A nanobody that binds bacterial phosphopantetheine adenylyltransferase at this site has a mixed chemical problem to solve. The target's helices and loops place aromatic and aliphatic side chains beside serines, exposed backbone and charges of both signs. Covering such a surface displaces water from all of these groups, and the binder must offer something in return.

Target sequence: MKKIGVYPGTFDPPTNGHIDVALRASHFFDKLIIGIGKNPGKDTLFSPDERREMLEEIFKDHKNIEIRPFQNLLIHFVKECGAMALVRGLRAVSDFEYELQLASFNYHLDDSIETVFFMAREENLFVSSSMIREIAQFGGDVSDRVPGAVWKKLRSRFPVKK

Starting nanobody (VHH) sequence: QVQLQESGGGLVQPGGSLRLSCAASGFTEHSAYTYWVRQAPEKGLEWVSVIDDRIGKAYYADSVKGRFTVSRDNAKNTLYLQMNSLKPEDAAQYYCAKLLETLNGEDKSVRGQGTQVTVSS

Computed backbone of the complex, before any changes:
């Protein structure tokens, strides 16, 4: 039976931390589906299509990684993908408390789906999309924290002030 | 709601030292990270340092490693940035920012008004 995992998130924008988790998780599954949440009513810096384009470019040479936008309830999306696992990254201990509660809730809804955590590497522990968005919109250079495809989109939206 | 107040900026000579303070008011129990960022006139915002608010581990930008140190006084709900061996390129408006945990794992940030550091001979 094909082992499918889902890695959901907003990815606005994708960060080096997200990429690291996705690559490490992809070794544990026959297919990893990166699910882009289309959270209606939330202001995002990039559209779902823009986030999809960035992720597709980043992973273009990884044939077992697929990018899929979704809008429905996460647990329903995971089942639609035929996935047996929900992949999450952890940046800090405080993230784990929230993530444990979420994992327990999802398991209560469907006990056939496990939540699998990947700890961020030390260099990525504090990288967040919120910090990336704030620094970039005020002319900062975040090129060491995001993939090249993401940096290209950020620079086109917000010129760097040197 | 959280509010941040930076202080401790001023005029120093190259090689000098300053200690910046970031006093937090309001409920900060679920704060994940506190950042120091800076912006020189007509320059982009630059990340300086971050501390994991729960375990106290700090990380620094390469441009300030070995010269700047983050510390905190939990009793006063205050974070400090000790800046040693200051260089003209360190002159900037310094802001602290807190990254707060949200219900859906989305980060919410708050930032103070900043404090000015001027380095001149």
């Amino acid at each position: 039976m094909k082992k499918i995992g889902v890695y959901p998130g907003t990815f606005d924008p994708p960060t080096n931390g997200h990429i690291d988790v996705a690559l490490r998780a992809s070794h544990f599954f026959d297919k990893l589906i990166i699910g882009i949440g289309k959270n209606p009513g939330k202001d995002t810096l990039f559209s779902p299509d823009e986030r999809r384009e960035m992720l597709e470019e980043i992973f273009k040479d990884h044939k077992n990684i697929e990018i899929r936008p979704f809008q429905n309830l996460l647990i329903h999306f995971v089942k639609e993908c035929g996935a047996m696992a929900l992949v999450r990254g952890l940046r800090a201990v405080s993230d784990f408390e929230y993530e444990l509660q979420l994992a327990s809730f999802n398991y209560h809804l469907d006990d056939s789906i496990e939540t699998v955590f990947f700890m961020a590497r030390e260099e990525n522990l504090f990288v967040s999309s919120s910090m990336i968005r704030e620094i970039a919109q005020f002319g900062g250079d975040v090129s060491d924290r995001v993939p090249g495809a993401v940096w290209k989109k950020l620079r086109s939206r917000f010129p760097v002030k040197k | 709601q959280v509010q941040l107040q930076e202080s401790g900026g001023g005029l120093v000579q190259p090689g000098g030292s300053l200690r910046l303070s970031c006093a937090a008011s309001g409920f900060t129990e679920h704060s994940a990270y506190t950042y120091w960022v800076r912006q020189a006139p007509e320059k982009g915002l630059e990340w300086v340092s971050v501390i994991d608010d729960r375990i106290g581990k700090a990380y620094y930008a390469d441009s300030v490693k070995g010269r700047f140190t983050v510390s905190r006084d939990n009793a006063k709900n205050t974070l400090y940035l000790q800046m040693n061996s200051l260089k003209p390129e360190d002159a900037a408006q310094y802001y602290c920012a807190k990254l707060l945990e949200t219900l859906n794992g989305e980060d919410k940030s708050v930032r103070g008004q900043g404090t000015q550091v001027t380095v001149s001979s």

Every structure and outcome here reflects a computational prediction of the interface, not a laboratory measurement. Residues are numbered sequentially along each chain, without an antibody numbering scheme. Each design is made from, and ranked against, the best design so far.

## Design 1: Y35M

The binder's Y35, in CDR1, rests against the target's M131. Y35M is predicted to leave the nanobody a far weaker binder. The variant cannot be placed reliably, so its contacts are unknown, but a flexible methionine may be a poor substitute for a rigid ring with a polar tip.

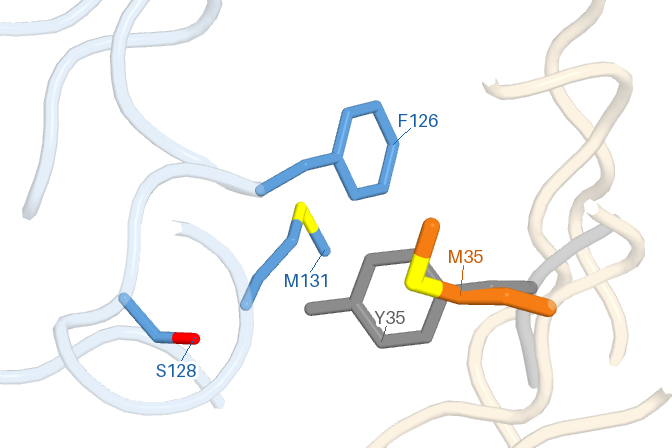
Y35M near target F126, S128 and M131, with the old side chain gray, the new one orange and target residues blue. Each close-up shows one of several predicted models, with close polar atoms joined by dashes; a bond that most other predictions lack is treated as absent in the text.

## Design 2: R54W/Y59F

In CDR2, R54 touches target V93 and forms a salt bridge with target E97, while Y59 lies against target E122 and F126. The R54W/Y59F variant is thought to be less able to bind. No dependable bound arrangement emerges. The lost charge, the added bulk or the missing hydroxyl could each be responsible.

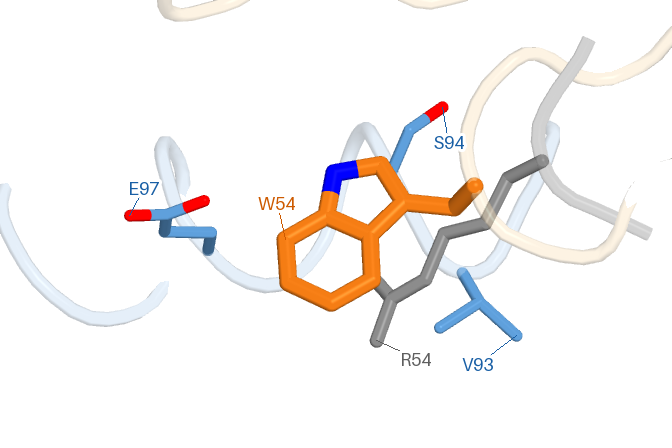
R54W beside target V93, S94 and E97.

## Design 3: L103M/D107A

In CDR3, L103 hydrogen-bonds through its backbone to target Y98, and D107 pairs with the positive charge of target R91. The L103M/D107A variant may well bind far less tightly than the best design so far, the prediction suggests. Its placement is uncertain. Alanine cannot form a salt bridge, which is a plausible cause, although the two substitutions are not separated.

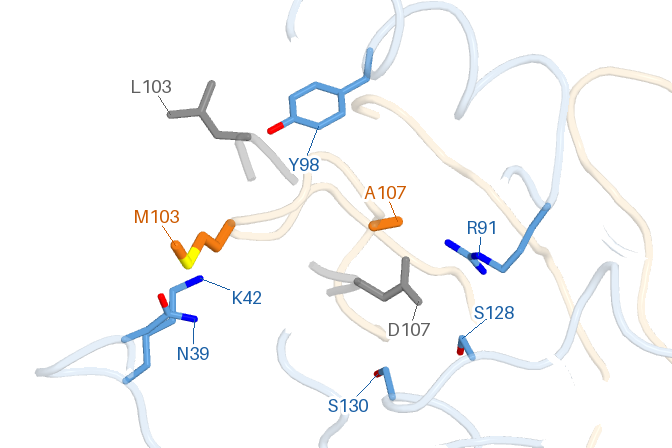
L103M/D107A laid onto the earlier design's pose, with target N39, K42, R91, Y98, S128 and S130.

## Design 4: Y35F/Y59F

Two binder tyrosines give up their hydroxyls: Y35, next to target M131, and Y59, next to target E122 and F126. According to the prediction, Y35F/Y59F binds far worse than the best design so far. There is no trustworthy pose to inspect. Since both rings remain, at least one hydroxyl probably matters in a way the starting contacts do not reveal.

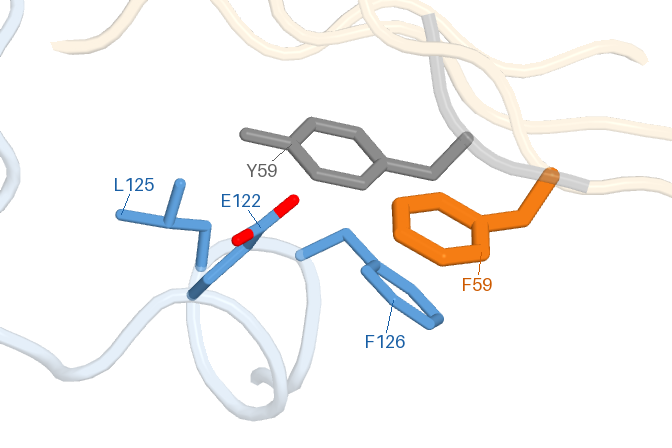
Y59F beside target E122, L125 and F126.

## Design 5: Y35L

Leucine now replaces the binder tyrosine that meets target M131. With Y35L, the modelled association seems to deteriorate sharply, and the binding geometry is again unresolved. Methionine, phenylalanine and leucine have all appeared here in much weaker predicted binders, suggesting that hydrophobicity alone is not enough.

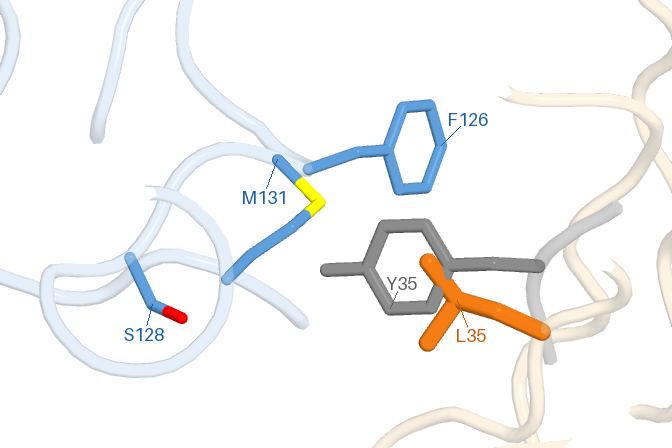
Y35L beside target F126, S128 and M131.

## Design 6: Y59F/L103T

This pair alters the CDR2 ring lying on target E122 and F126 and the CDR3 residue whose backbone bonds to target Y98. For Y59F/L103T, the computed interface binds about as well as before, and the starting design stays in place.

F59 keeps both neighbours and adds target L125. T103 only grazes target Y98, and binder E106 loses its hydrogen bond to target T10. Unless the substitutions offset each other, the Y59 hydroxyl is dispensable, which points to R54W and Y35F as the likelier liabilities in the earlier pairs.

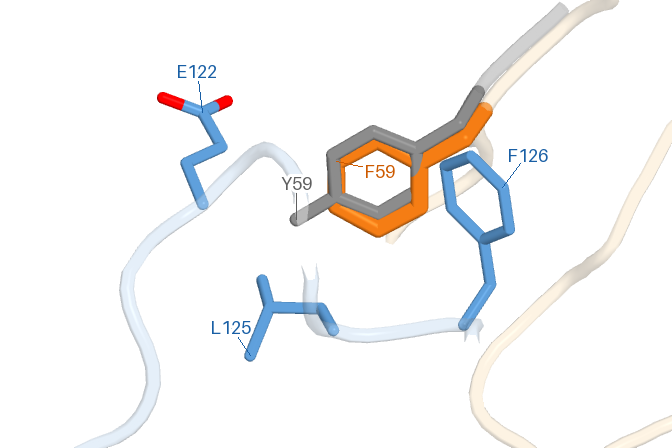
Y59F with target E122, L125 and F126 around it.

## Design 7: L99S

L99, in CDR3, makes only glancing contact with target R91, S128 and S130. L99S is predicted to make the nanobody a stronger binder, and it is carried forward.

S99 merely brushes the two target serines, and the bond from binder E106 to target T10 disappears, so the contacts do not explain the gain. A small hydroxyl side chain may simply suit these polar surroundings better than a greasy one.

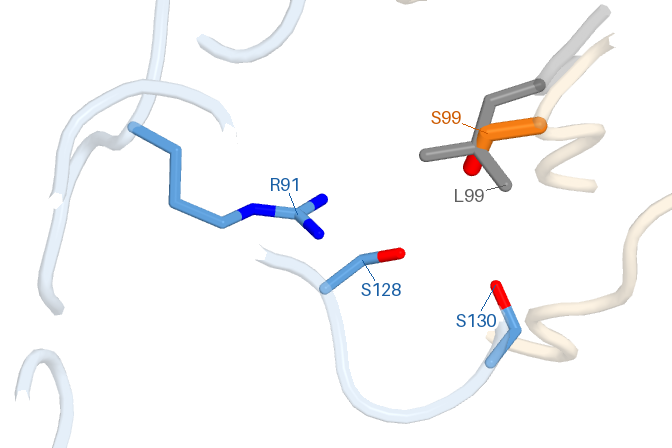
L99S beside target R91, S128 and S130.

## Design 8: Y33P

Y33, in CDR1, hydrogen-bonds to the target backbone at R91 and L125 and leans on target F126. The Y33P variant is expected to be far less able to bind.

P33 scarcely reaches target R91. Binder Y35 and Q39 also lose bonds to the target backbone at F126 and F138, although binder S99 and E106 gain contacts. Proline has neither tyrosine's reach nor its hydrogen-bond donor, and removing them probably unsettles the wider interface.

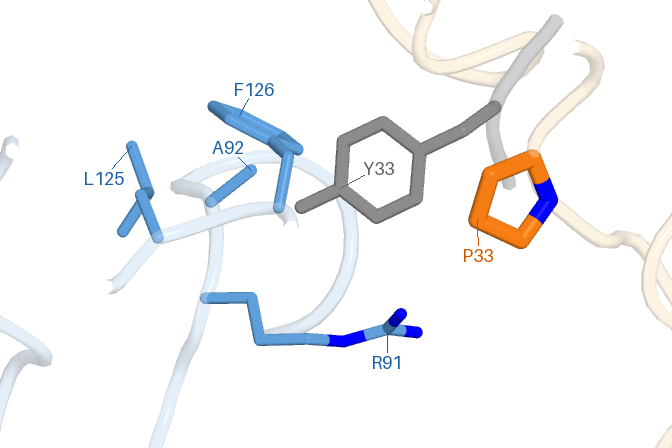
Y33P beside target R91, A92, L125 and F126.

## Design 9: S99Q

Glutamine lengthens the binder side chain that sits lightly against target S128 and S130. Taken alone, S99Q may well give looser predicted binding than the best design so far. Q99 does form a hydrogen bond to target S128. With both leucine and glutamine ranking below serine, small size appears to count for more than that extra bond.

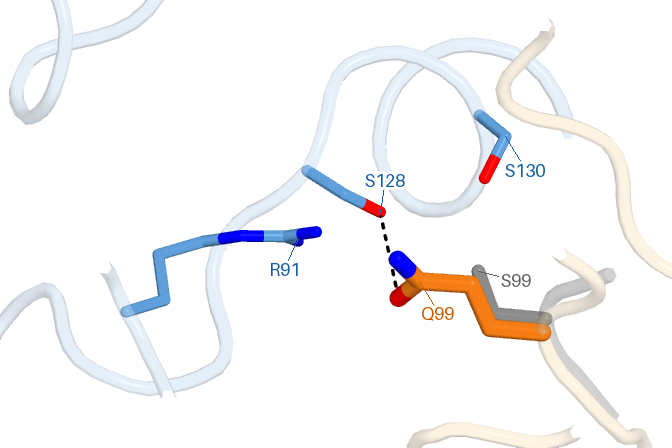
S99Q beside target R91, S128 and S130.

## Design 10: D107E

Binder D107 currently forms a salt bridge with target R91, touches target S130 and bonds through its own backbone to target R133. According to the prediction, D107E binds much like the best design so far, so aspartate stays.

E107 preserves those contacts and adds hydrogen bonds to the target backbone at S129 and S130. The shared carboxylate likely does the essential work, while the cost of ordering a longer side chain may cancel the additions.

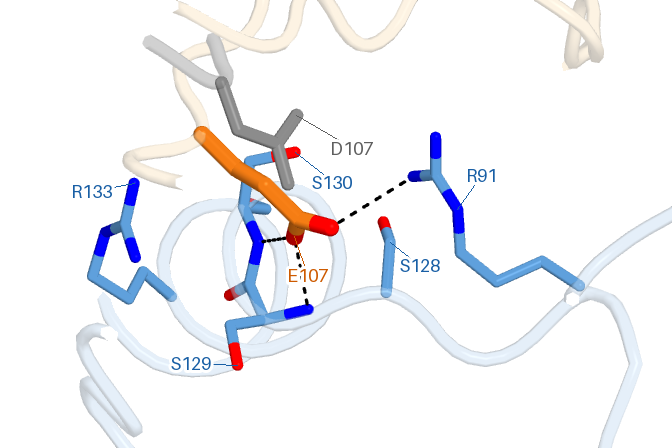
D107E beside target R91, S128, S129, S130 and R133.

## Design 11: Y33W/S109M

Binder Y33 bonds to the backbone of target R91 and L125 and touches F126, while S109, in CDR3, hardly meets target S130, M131 and E134. With Y33W/S109M, the modelled association seems to improve, and both substitutions join L99S.

W33 spreads across target R91, A92, L125 and F126, and M109 settles against the three residues that serine only approached. Binder S99 also gains a hydrogen bond to target S130. Fuller packing is the likely benefit, but neither substitution can be credited separately.

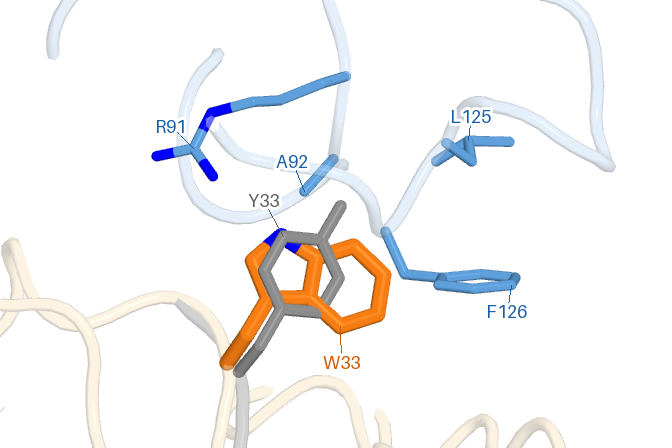
Y33W beside target R91, A92, L125 and F126.

## Design 12: E106P

E106, in CDR3, lies near target D43, which is also negatively charged. For the E106P variant, the computed interface binds better, making this the best design so far.

P106 nestles against target T10 and T44. The backbones of binder N104 and G105 now bond to target N39 and T10, and binder S99 bonds to target S128, although some packing on target R91 and Y98 is lost. Proline probably helps both by removing repulsion and by holding the loop in a useful shape.

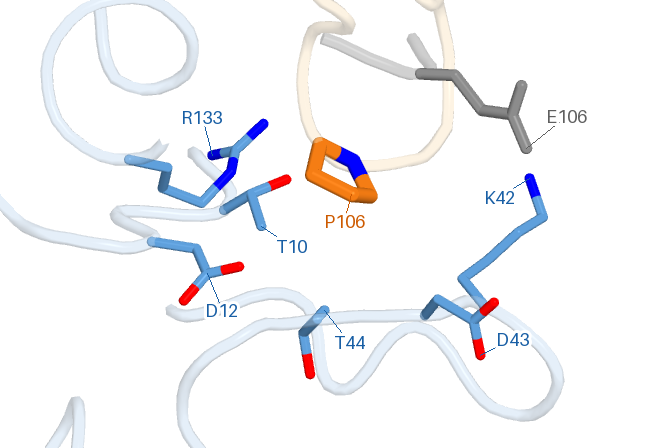
E106P, with the old binder laid onto the new pose, among target T10, D12, K42, D43, T44 and R133.

## Design 13: P106D

Aspartate replaces the binder proline resting on target T10 and T44. P106D is predicted to leave the nanobody a weaker binder. D106 makes only faint contact with target S129, and the three hydrogen bonds that arrived with proline vanish. Both acids rank below proline, which fits either unfavorable charge or greater loop flexibility as the cause.

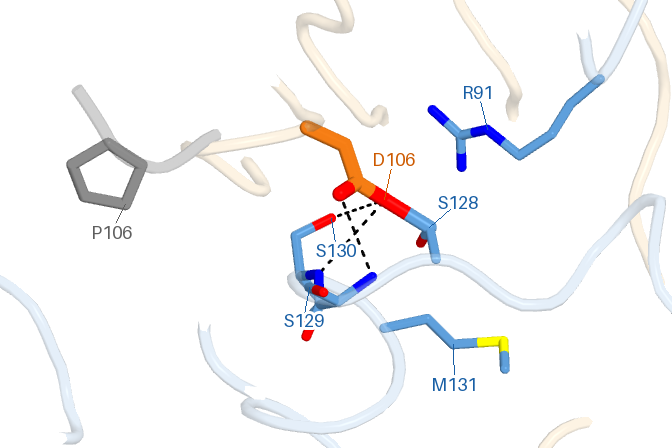
P106D, with the old binder laid onto the new pose, near target R91, S128, S129, S130 and M131.

## Design 14: R54H

Binder R54 still touches target V93 and pairs with target E97. The R54H variant is thought to be about as able to bind as the best design so far, and arginine is retained.

H54 lies against target V93 and S94 without the salt bridge, while binder Y35 gains a hydrogen bond to target S128. The charge pair thus seems replaceable, perhaps because salt bridges often only just repay the cost of shedding water.

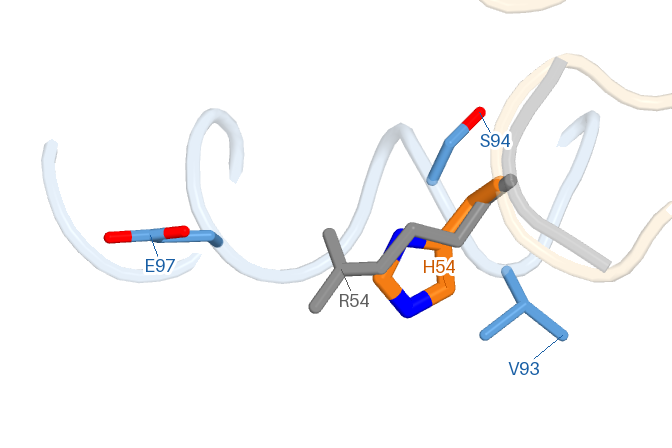
R54H beside target V93, S94 and E97.

## Design 15: D107Y

By now binder D107 hydrogen-bonds to both the side chain and backbone of target S130, and holds target R133 by a salt bridge and a backbone bond. Taken alone, D107Y may well bind far less tightly, judging by the prediction.

Y107 keeps only the backbone bond to target R133, and binder S99 and G105 each lose a hydrogen bond. A bulky, neutral ring apparently cannot reproduce the carboxylate's network.

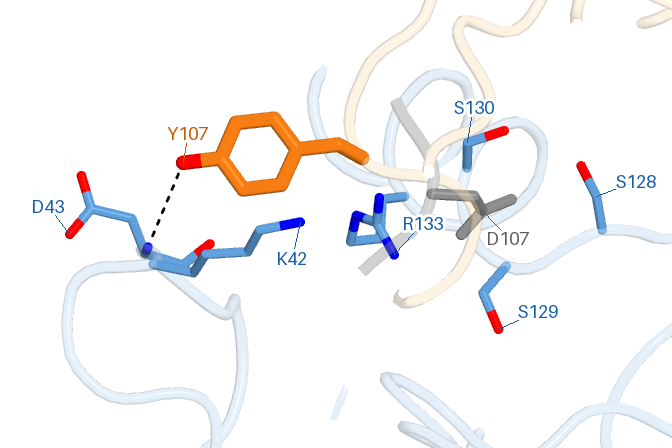
D107Y beside target K42, D43, S128, S129, S130 and R133.

## Design 16: S99L

Binder S99, now hydrogen-bonded to target S128 and S130, returns to leucine. According to the prediction, S99L binds far worse than the best design so far.

L99 only skims target R91, S128 and S130, and the backbone bonds of binder N104 and G105 are lost. The gap between serine and leucine is wider than in design 7, possibly because serine now helps support the arrangement of CDR3.

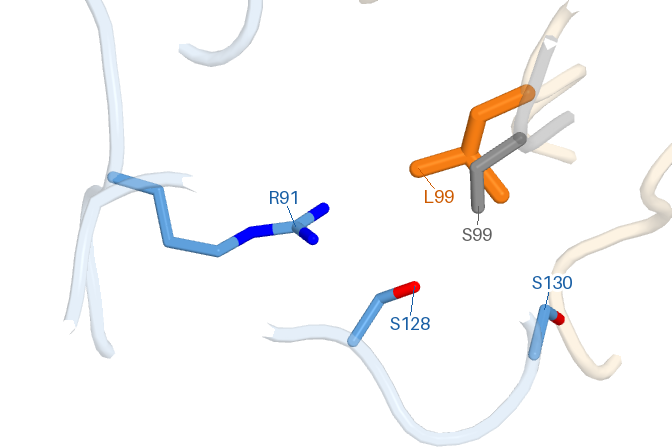
S99L beside target R91, S128 and S130.

## Design 17: D107L

Leucine has a branched shape like that of binder D107, the partner of target S130 and R133, but is nonpolar. With D107L, the modelled association seems to deteriorate greatly.

L107 has little contact with target K42 and R133, and binder S99, N104 and G105 lose hydrogen bonds. Because glutamate is tolerated where tyrosine and leucine are not, the acidic group probably matters more than shape.

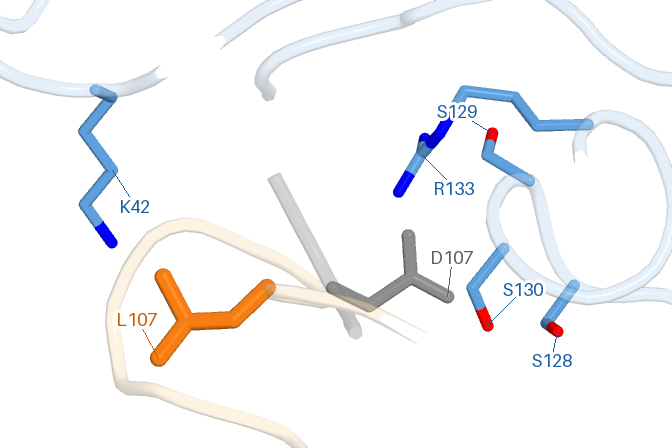
D107L beside target K42, S128, S129, S130 and R133.

## Design 18: W33D

Binder W33 covers target A92, L125 and F126 and bonds to the L125 backbone. For W33D, the computed interface binds worse, so tryptophan stays.

D33 forms a salt bridge with target R91, but the aromatic packing goes, as does the bond from binder Y35 to the target's F126 backbone. One charge pair seems insufficient to replace a broad ring.

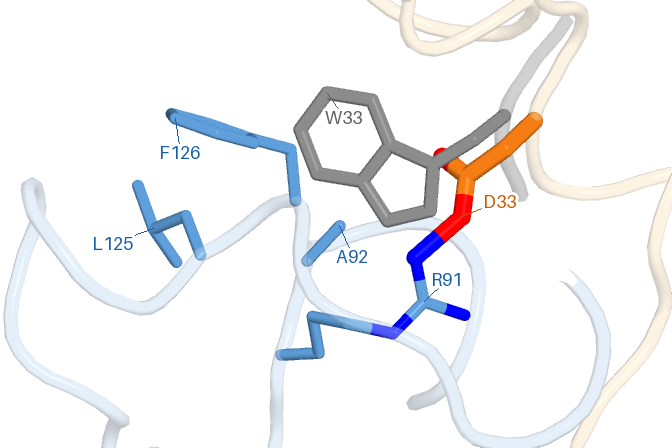
W33D beside target R91, A92, L125 and F126.

## The resulting design

The best design overall is design 12, which carries Y33W/L99S/E106P/S109M. It is predicted to bind far better than the start, and its interface is modelled with confidence.

Final sequence: QVQLQESGGGLVQPGGSLRLSCAASGFTEHSAWTYWVRQAPEKGLEWVSVIDDRIGKAYYADSVKGRFTVSRDNAKNTLYLQMNSLKPEDAAQYYCAKSLETLNGPDKMVRGQGTQVTVSS

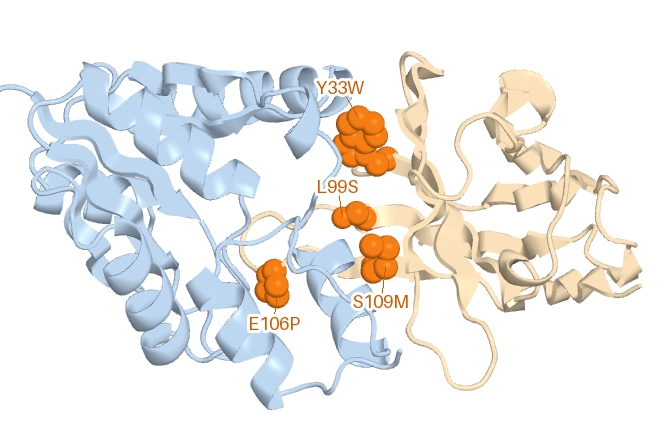
The final complex, with the target pale blue, the binder pale orange and the side chains that differ from the start as orange spheres.

## What this target wants

Over the target's L125, F126 and M131, the predictions favor aromatic residues that can also donate a hydrogen bond: tyrosine at binder position 35 and a large ring at 33. Tryptophan at 33 ranks best in combination with methionine at 109, which covers target S130, M131 and E134. Binder L45, W47 and V50 extend the modelled hydrophobic contact, though no design tests them.

In CDR3, the predictions favor a small serine at 99 facing target S128 and S130, proline at 106 against target T10 and T44, and an acid at 107 to engage target S130 and a nearby arginine. CDR2 appears more forgiving, accepting histidine at 54 and probably phenylalanine at 59.

The choices to avoid in the binder are purely nonpolar replacements at 35 and 107, larger side chains at 99, acids at 106, and proline or aspartate at 33. An added hydrogen bond or salt bridge does not by itself improve predicted binding, so each substitution is best judged together with what it displaces and what it does to its neighbours.